Researcher: The target is a KTSC domain-containing protein from Capnocytophaga: MNANIKMLFFLIKNDKVLICESNLTEFVTLLPDDIRELRGYDYFHREFQKSKYFKFKYNKEYTFQKIVYK

The starting binder is an antibody Fv: VH: QVQLLQSGAELVRPGSSVKISCKASGYTFDNDFFHWVKQRPGQGLEWIGQINADRGTIHYNGNFRDKATLTADKSSSTAYMHLSSLTSEDSAVYFCARQDVKTGQAAYWGQGTLVTVSA VL: DIQMTQSPASLSVSVGETVTITCRASENINGNLIWYQQKQGKSPQLLVYATDNLADGVPSRFSGSGSGTQYSLKINSLQSEDFGSYYCQHKSIGQGTFGAGTKLEIK

Co-folded model of the target and the binder:
């Protein structure tokens, strides 16, 4: 068994998963334009160090979630 | 590393048009914005607009909506700005800039293109 | 559109002094504030993003701060290479308003 996938990053809007990636850099590059225009990888790296779940400050219809697999 | 190389200086007459190119190298032309900025001699910066060639999204400063047209060619990694109906008010240095994934902001800048509109 | 009022327009200072440049937004911009440095005859360079994050290679004598409508760039112990123009920018979807700029000159 390969344990390469240890976390997943999600963008959620209106109870739907819009993006799911296992790599944070790739996750950030796929984000919608109205997120990409404001914040980059450094922001999401810091926010996900603080919490596994947070709303986007500039549009609270966007929710970010990290799930860690054991 | 990432470089933006802009087309050379332009000396043009009023009422004509010009197309400025901005060629990116050292990265994949991907889901990031190119920005365009105007600077008149001895004056400040004005944001003209932005384009994401991969998604086809374009946003303009309202003051430039009838002046500037942004396009891009993914295959050549080149962004373009077309300026129409030139007047002396359009004489300026025009910069292109590329957004950085790390910061989310315009971290890479071209050298600028001088446009001089002279009768 | 959001308007950015930057002050002072110019500043004449000596090496070693501390400088503060301010930007006021016409409405709350929620920390969406960027600072650029532009040396004469050169392209702008990213200095500070998201109010208080230094871009790579920016010396720690630079710091950004602020919230709501009021933002500042501070330069401690000014060095000779710090002279030039400084611009704030508010950036959001479809907006990229710059302040008018601050020219920092040798006294």

Where do they meet?

Modeller: The site spans target helices and loops from T25 to R46, plus a loop bearing K57 and Y58. It mixes acidic D33, E37 and D42 with basic R36 and R39. Structures and binding effects alike are predicted from modelled interfaces, not measured. Numbering is sequential along each chain, and residues without a heavy-chain or light-chain label are the target's.

Researcher: The first trial is heavy-chain R55N+T57P. The arginine forms a salt bridge with D33 and hydrogen-bonds to the L30 and L31 backbone, while the threonine hydrogen-bonds to D33. Is affinity expected to increase?

Modeller: No, a large decrease is expected. The asparagine makes no lasting contact, the proline only grazes D33, and bonds to T29, R36 and E37 disappear elsewhere. Dismantling the network around D33 probably loosens its surroundings too.

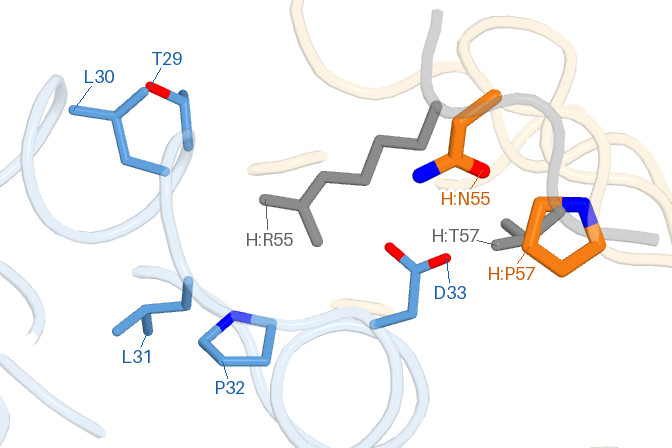
Heavy-chain R55N+T57P beside target T29 to D33, with old side chains gray, new ones orange and target residues blue. In every panel, a dashed line is a polar contact in that particular model; the discussion ignores those that don't recur across predictions.

Researcher: In heavy-chain Q99T + light-chain I93V, the original glutamine bonds to the R36 backbone. The isoleucine rests against D34 and E37, and its backbone bonds to E37. Is this a predicted improvement?

Modeller: Yes, an improvement, and both replacements enter the parent sequence, on which further trials build. The threonine has no stable contact, the valine meets D34 and L38, and the light-chain G94 backbone takes over the E37 bond. Heavy-chain F33 also reaches R36. Smaller side chains may let the loops settle, though neither replacement can be credited alone.

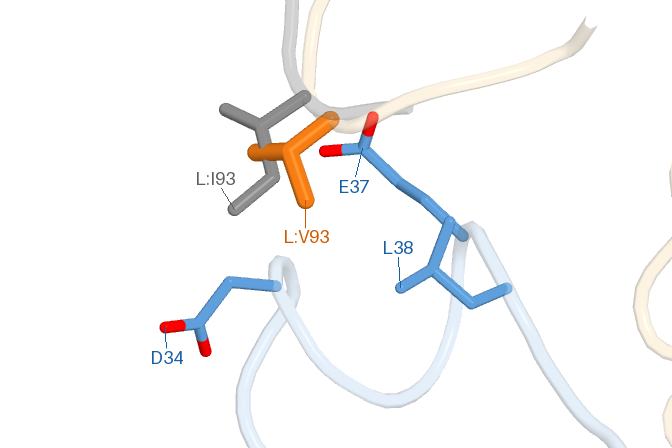
Light-chain I93V with target D34, E37 and L38.

Researcher: Heavy-chain N52A + light-chain Y49F changes residues that hydrogen-bond to D33 and D42, respectively. Is binding predicted to be better?

Modeller: No, far worse. Both bonds vanish, leaving marginal contacts with R36 and R39. Heavy-chain D54 gains a salt bridge to R36, but heavy-chain R55 now sits near that same positive charge. The missing polar groups probably contribute, in unknown shares.

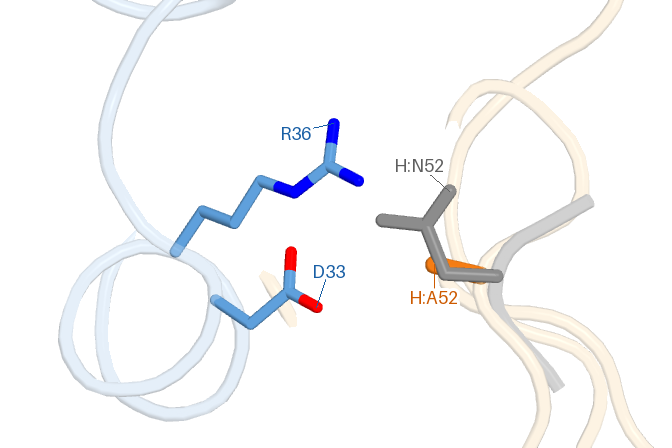
Heavy-chain N52A with target D33 and R36.

Researcher: In light-chain N30T+N32R, both asparagines lie against Y58. The first also bonds to it through its backbone, and the second bonds to R39. How is the variant classified?

Modeller: As affinity-reducing in the predictions. The threonine only brushes K57 and Y58, while the arginine meets L38 and Y58 and bonds to the Y58 backbone. These contacts apparently fail to repay the lost bonds, including others to E37 and R46.

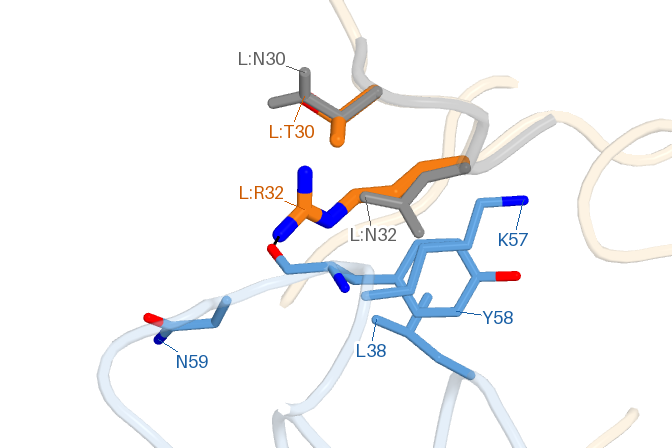
Light-chain N30T+N32R near target L38, K57 and Y58, with the old binder overlaid on the new pose.

Researcher: Next is heavy-chain V101N + light-chain S92K. The valine touches V28 and pairs backbones with Y41, while the serine skims E37 and L38. Does the variant retain less affinity than the parent sequence?

Modeller: Yes, it is predicted to retain far less. The asparagine shifts to the R36 backbone, L38 and R39, abandoning Y41, and the lysine hardly reaches D34. Heavy-chain Q50 also loses its E37 bond. A nonpolar side chain may be needed to seat this heavy-chain loop.

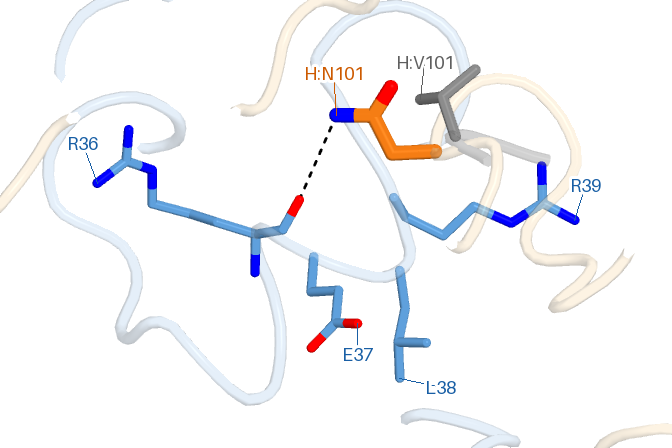
Heavy-chain V101N near target R36 to R39, with the old binder overlaid on the new pose.

Researcher: Heavy-chain T57D + light-chain Y49E replaces hydrogen-bond partners of D33 and D42. Is it worse at binding than the parent sequence?

Modeller: Yes, much worse, as modelled. Each new carboxylate sits near a target aspartate, so repulsion likely takes the place of hydrogen bonding.

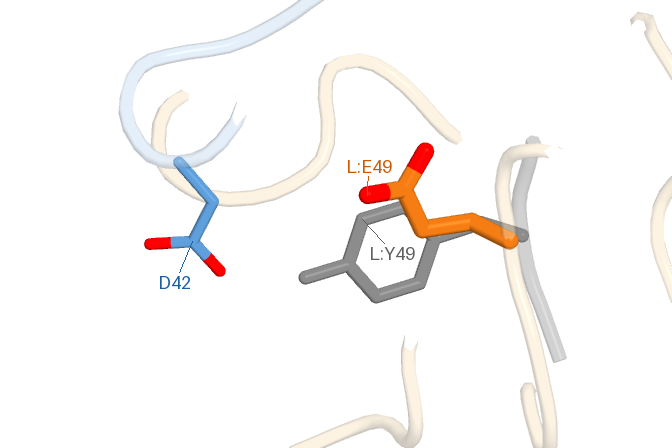
Light-chain Y49E with target D42.

Researcher: In heavy-chain F33P+G104S, the original ring lies across D33, R36 and E37, and the glycine lightly touches R36, E37, R39 and G40. Is an affinity increase expected?

Modeller: No, a decrease is expected. The serine bonds to the R36 and R39 backbone, but the proline holds no contact, and bonds to D33, L38 and R46 go elsewhere. Losing the ring's broad surface may outweigh the new bonds.

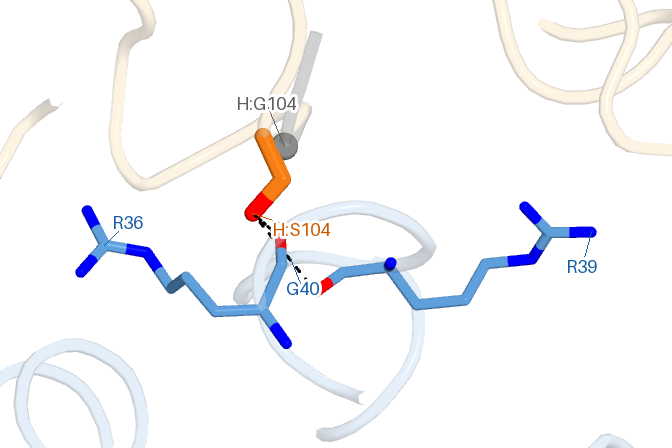
Heavy-chain G104S with target R36, R39 and G40.

Researcher: Heavy-chain N52K+T57E changes two residues that hydrogen-bond to D33. Is it predicted to improve on the parent sequence?

Modeller: No, it is a large step backward. The lysine forms a salt bridge with D33, but the glutamate brings negative charge alongside, and heavy-chain R55 loses its bonds to L30 and L31. One new charge pair seemingly cannot offset that disruption.

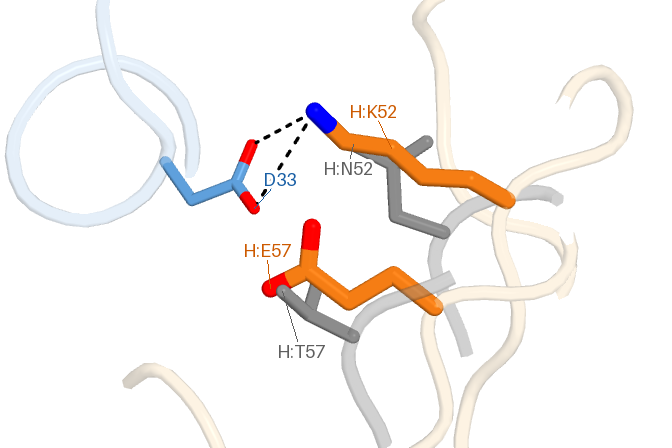
Heavy-chain N52K+T57E with target D33.

Researcher: For light-chain G31M+N32D, the glycine just reaches R39, while the asparagine bonds to R39 and leans on Y58. Does the antibody bind better?

Modeller: No, predicted binding is far worse. The methionine adds little. The aspartate forms a salt bridge with R39 and still meets Y58, but light-chain N30 loses Y58, and heavy-chain Q105 loses its E37 backbone bond. Those indirect losses may explain part of the drop.

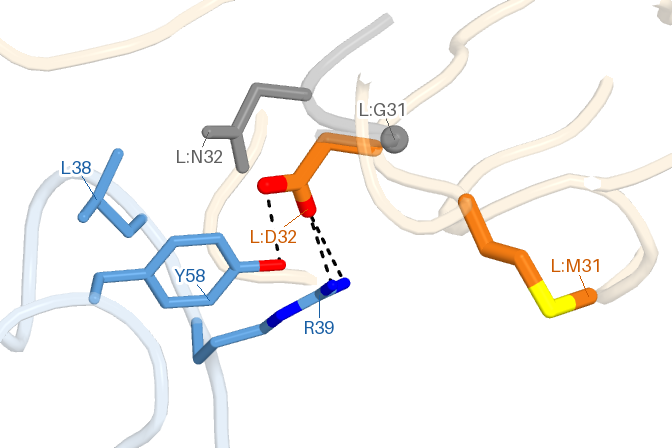
Light-chain G31M+N32D with target L38, R39 and Y58.

Researcher: Heavy-chain V101F + light-chain G31D revisits the valine contacting V28 and Y41 and the glycine near R39. How is this one classified?

Modeller: As affinity-enhancing in the predictions, and both replacements join the parent sequence. The phenylalanine keeps the Y41 backbone bond and spreads over T25, V28, T29, R36 and Y41. The aspartate forms a salt bridge with K57. Broader packing, charge pairing or both could be responsible.

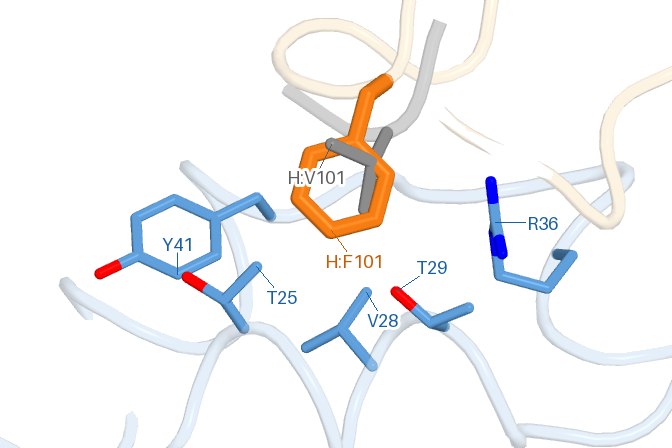
Heavy-chain V101F with target T25, V28, T29, R36 and Y41.

Researcher: Light-chain D31L+N53K replaces that K57 partner and an asparagine grazing R46. Does it retain less affinity?

Modeller: No, predicted affinity is about the same, so the parent sequence stays. The leucine only skims R39, K57 and Y58, and the lysine lies against R46 despite their like charges. The K57 salt bridge appears dispensable, though new packing of light-chain Y49 against D42 may compensate.

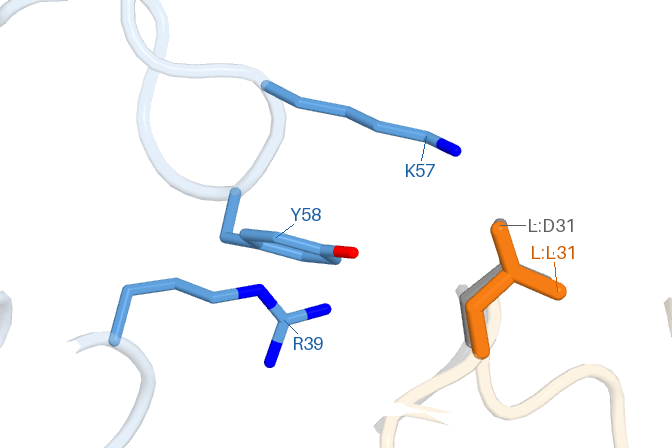
Light-chain D31L with target R39, K57 and Y58.

Researcher: Heavy-chain D30N+F101I changes an aspartate brushing T29 and R36, plus the phenylalanine covering the V28 patch. Is binding worse?

Modeller: No, it is modelled as roughly equivalent, and neither is kept. The asparagine's backbone bonds to R36, while the isoleucine touches V28 and T29 and preserves the Y41 backbone bond. This suggests that nonpolar character matters more here than an aromatic ring.

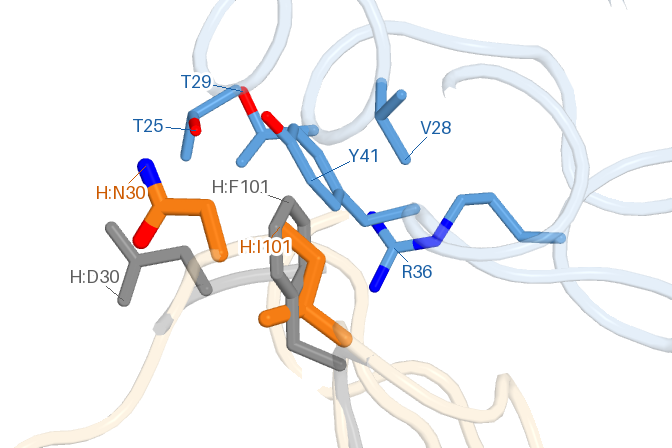
Heavy-chain D30N+F101I with target T25, V28, T29, R36 and Y41.

Researcher: In heavy-chain Q50V+K102H, the glutamine touches and bonds to E37. The lysine rests on D42 and pairs backbones with Y41 and D42. Is affinity expected to rise?

Modeller: No, little change is expected, and the parent sequence stands. The valine nearly loses E37, while the histidine keeps both backbone bonds, meets Y41 and adds a bond to D42. The effects may cancel, or both may be small.

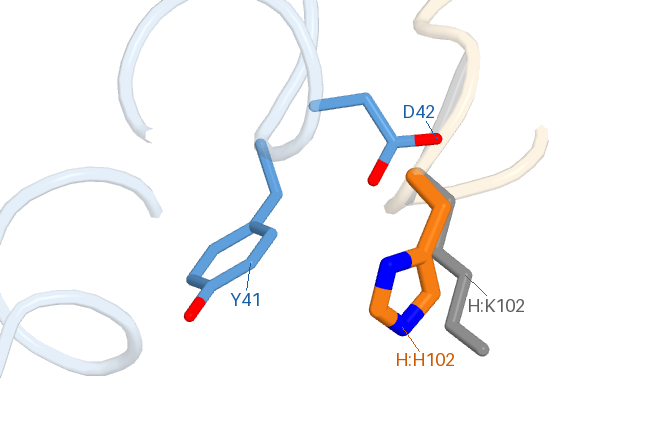
Heavy-chain K102H with target Y41 and D42.

Researcher: Heavy-chain D30T + light-chain N53Q alters faint contacts, the first with T29 and R36, the second with R46. Is an improvement predicted?

Modeller: No, it is roughly equal and is not carried forward. The threonine stays peripheral, and the glutamine hydrogen-bonds to R46. Such a bond may gain little over bonding to water.

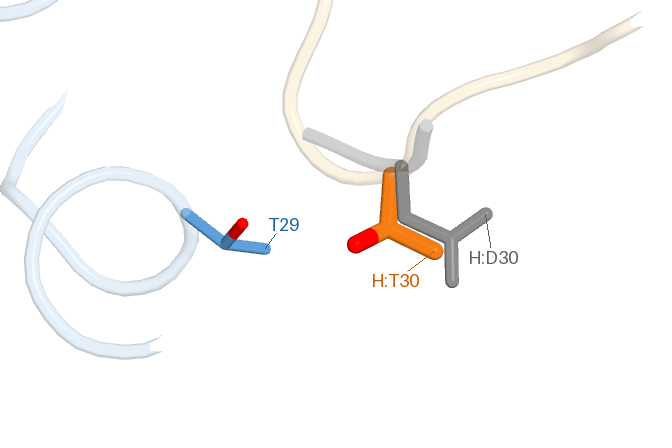
Heavy-chain D30T with target T29.

Researcher: With heavy-chain T103S + light-chain Y49H, the original threonine skims R39 and G40, and the tyrosine by now only grazes D42. Is binding better?

Modeller: No, it is computed to be about the same, leaving the parent sequence unchanged. The serine keeps those faint contacts, and the histidine has no steady partner. Probably neither position has much to lose in this parent sequence.

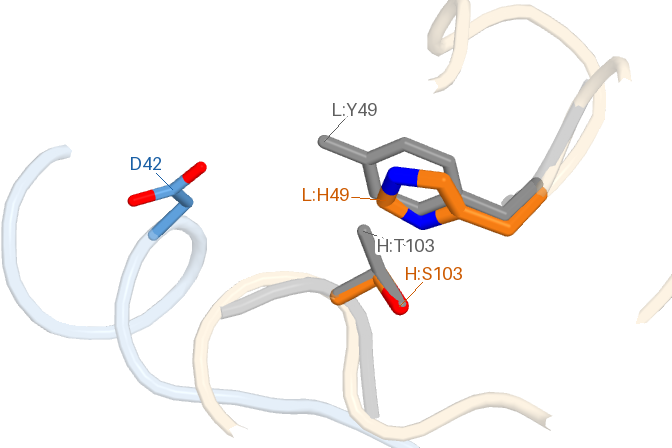
Heavy-chain T103S + light-chain Y49H with target D42.

Researcher: In heavy-chain N31R+T103I, the asparagine bonds to the T29 and L31 backbone and, through its own backbone, to R36. The threonine skims R39 and G40. Is this variant worse?

Modeller: No, it is predicted to be about equivalent, and is not adopted. The arginine trades those bonds for packing against T29, and the isoleucine just reaches G40. That packing, with a regained bond from heavy-chain Q105 to the E37 backbone, may compensate.

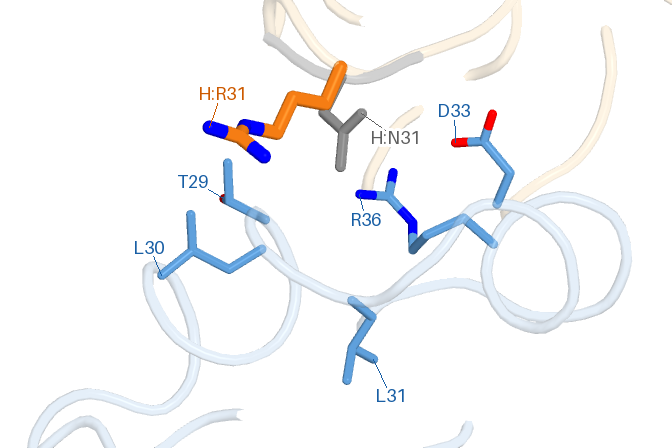
Heavy-chain N31R with target T29, L30, L31, D33 and R36.

Researcher: Which design is best overall?

Modeller: The one carrying heavy-chain Q99T+V101F and light-chain G31D+I93V. Its interface is confidently modelled, and it is predicted to bind far better than the start: VH: QVQLLQSGAELVRPGSSVKISCKASGYTFDNDFFHWVKQRPGQGLEWIGQINADRGTIHYNGNFRDKATLTADKSSSTAYMHLSSLTSEDSAVYFCARTDFKTGQAAYWGQGTLVTVSA VL: DIQMTQSPASLSVSVGETVTITCRASENINDNLIWYQQKQGKSPQLLVYATDNLADGVPSRFSGSGSGTQYSLKINSLQSEDFGSYYCQHKSVGQGTFGAGTKLEIK

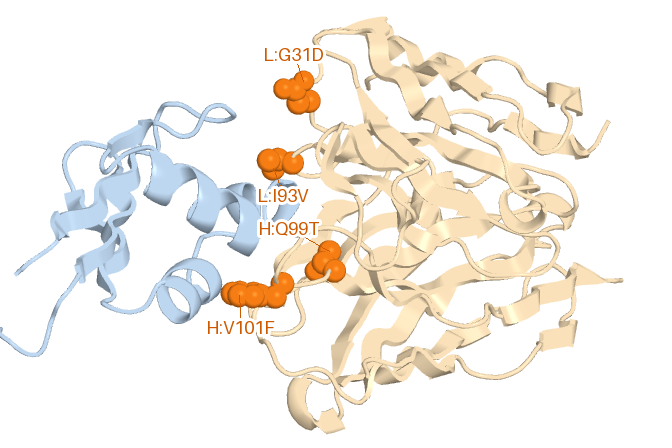
The final complex, with the target pale blue, the binder pale orange and side chains that differ from the start as orange spheres.

Researcher: What does this target want from a binder?

Modeller: The predictions favor hydrogen-bond donors around D33, supplied by heavy-chain N52, R55 and T57, with the heavy-chain F33 ring alongside. They favor a nonpolar side chain such as phenylalanine or isoleucine at heavy-chain position 101, facing V28 and T29, while that loop pairs backbones with Y41 and D42. Light-chain N30 and N32 suit the Y58 and R39 region, and the smaller heavy-chain T99 and light-chain V93 are favored together. Heavy-chain D32 and light-chain K91 form salt bridges with R36 and E37, though no trial tests them.

Heavy-chain positions 30 and 103 and light-chain position 53 look tolerant. The predictions argue against acids beside D33 or D42, prolines in place of contacting residues, and new salt bridges that come at the cost of neighboring contacts. Since the replacements all come in pairs, each single-position preference remains an inference.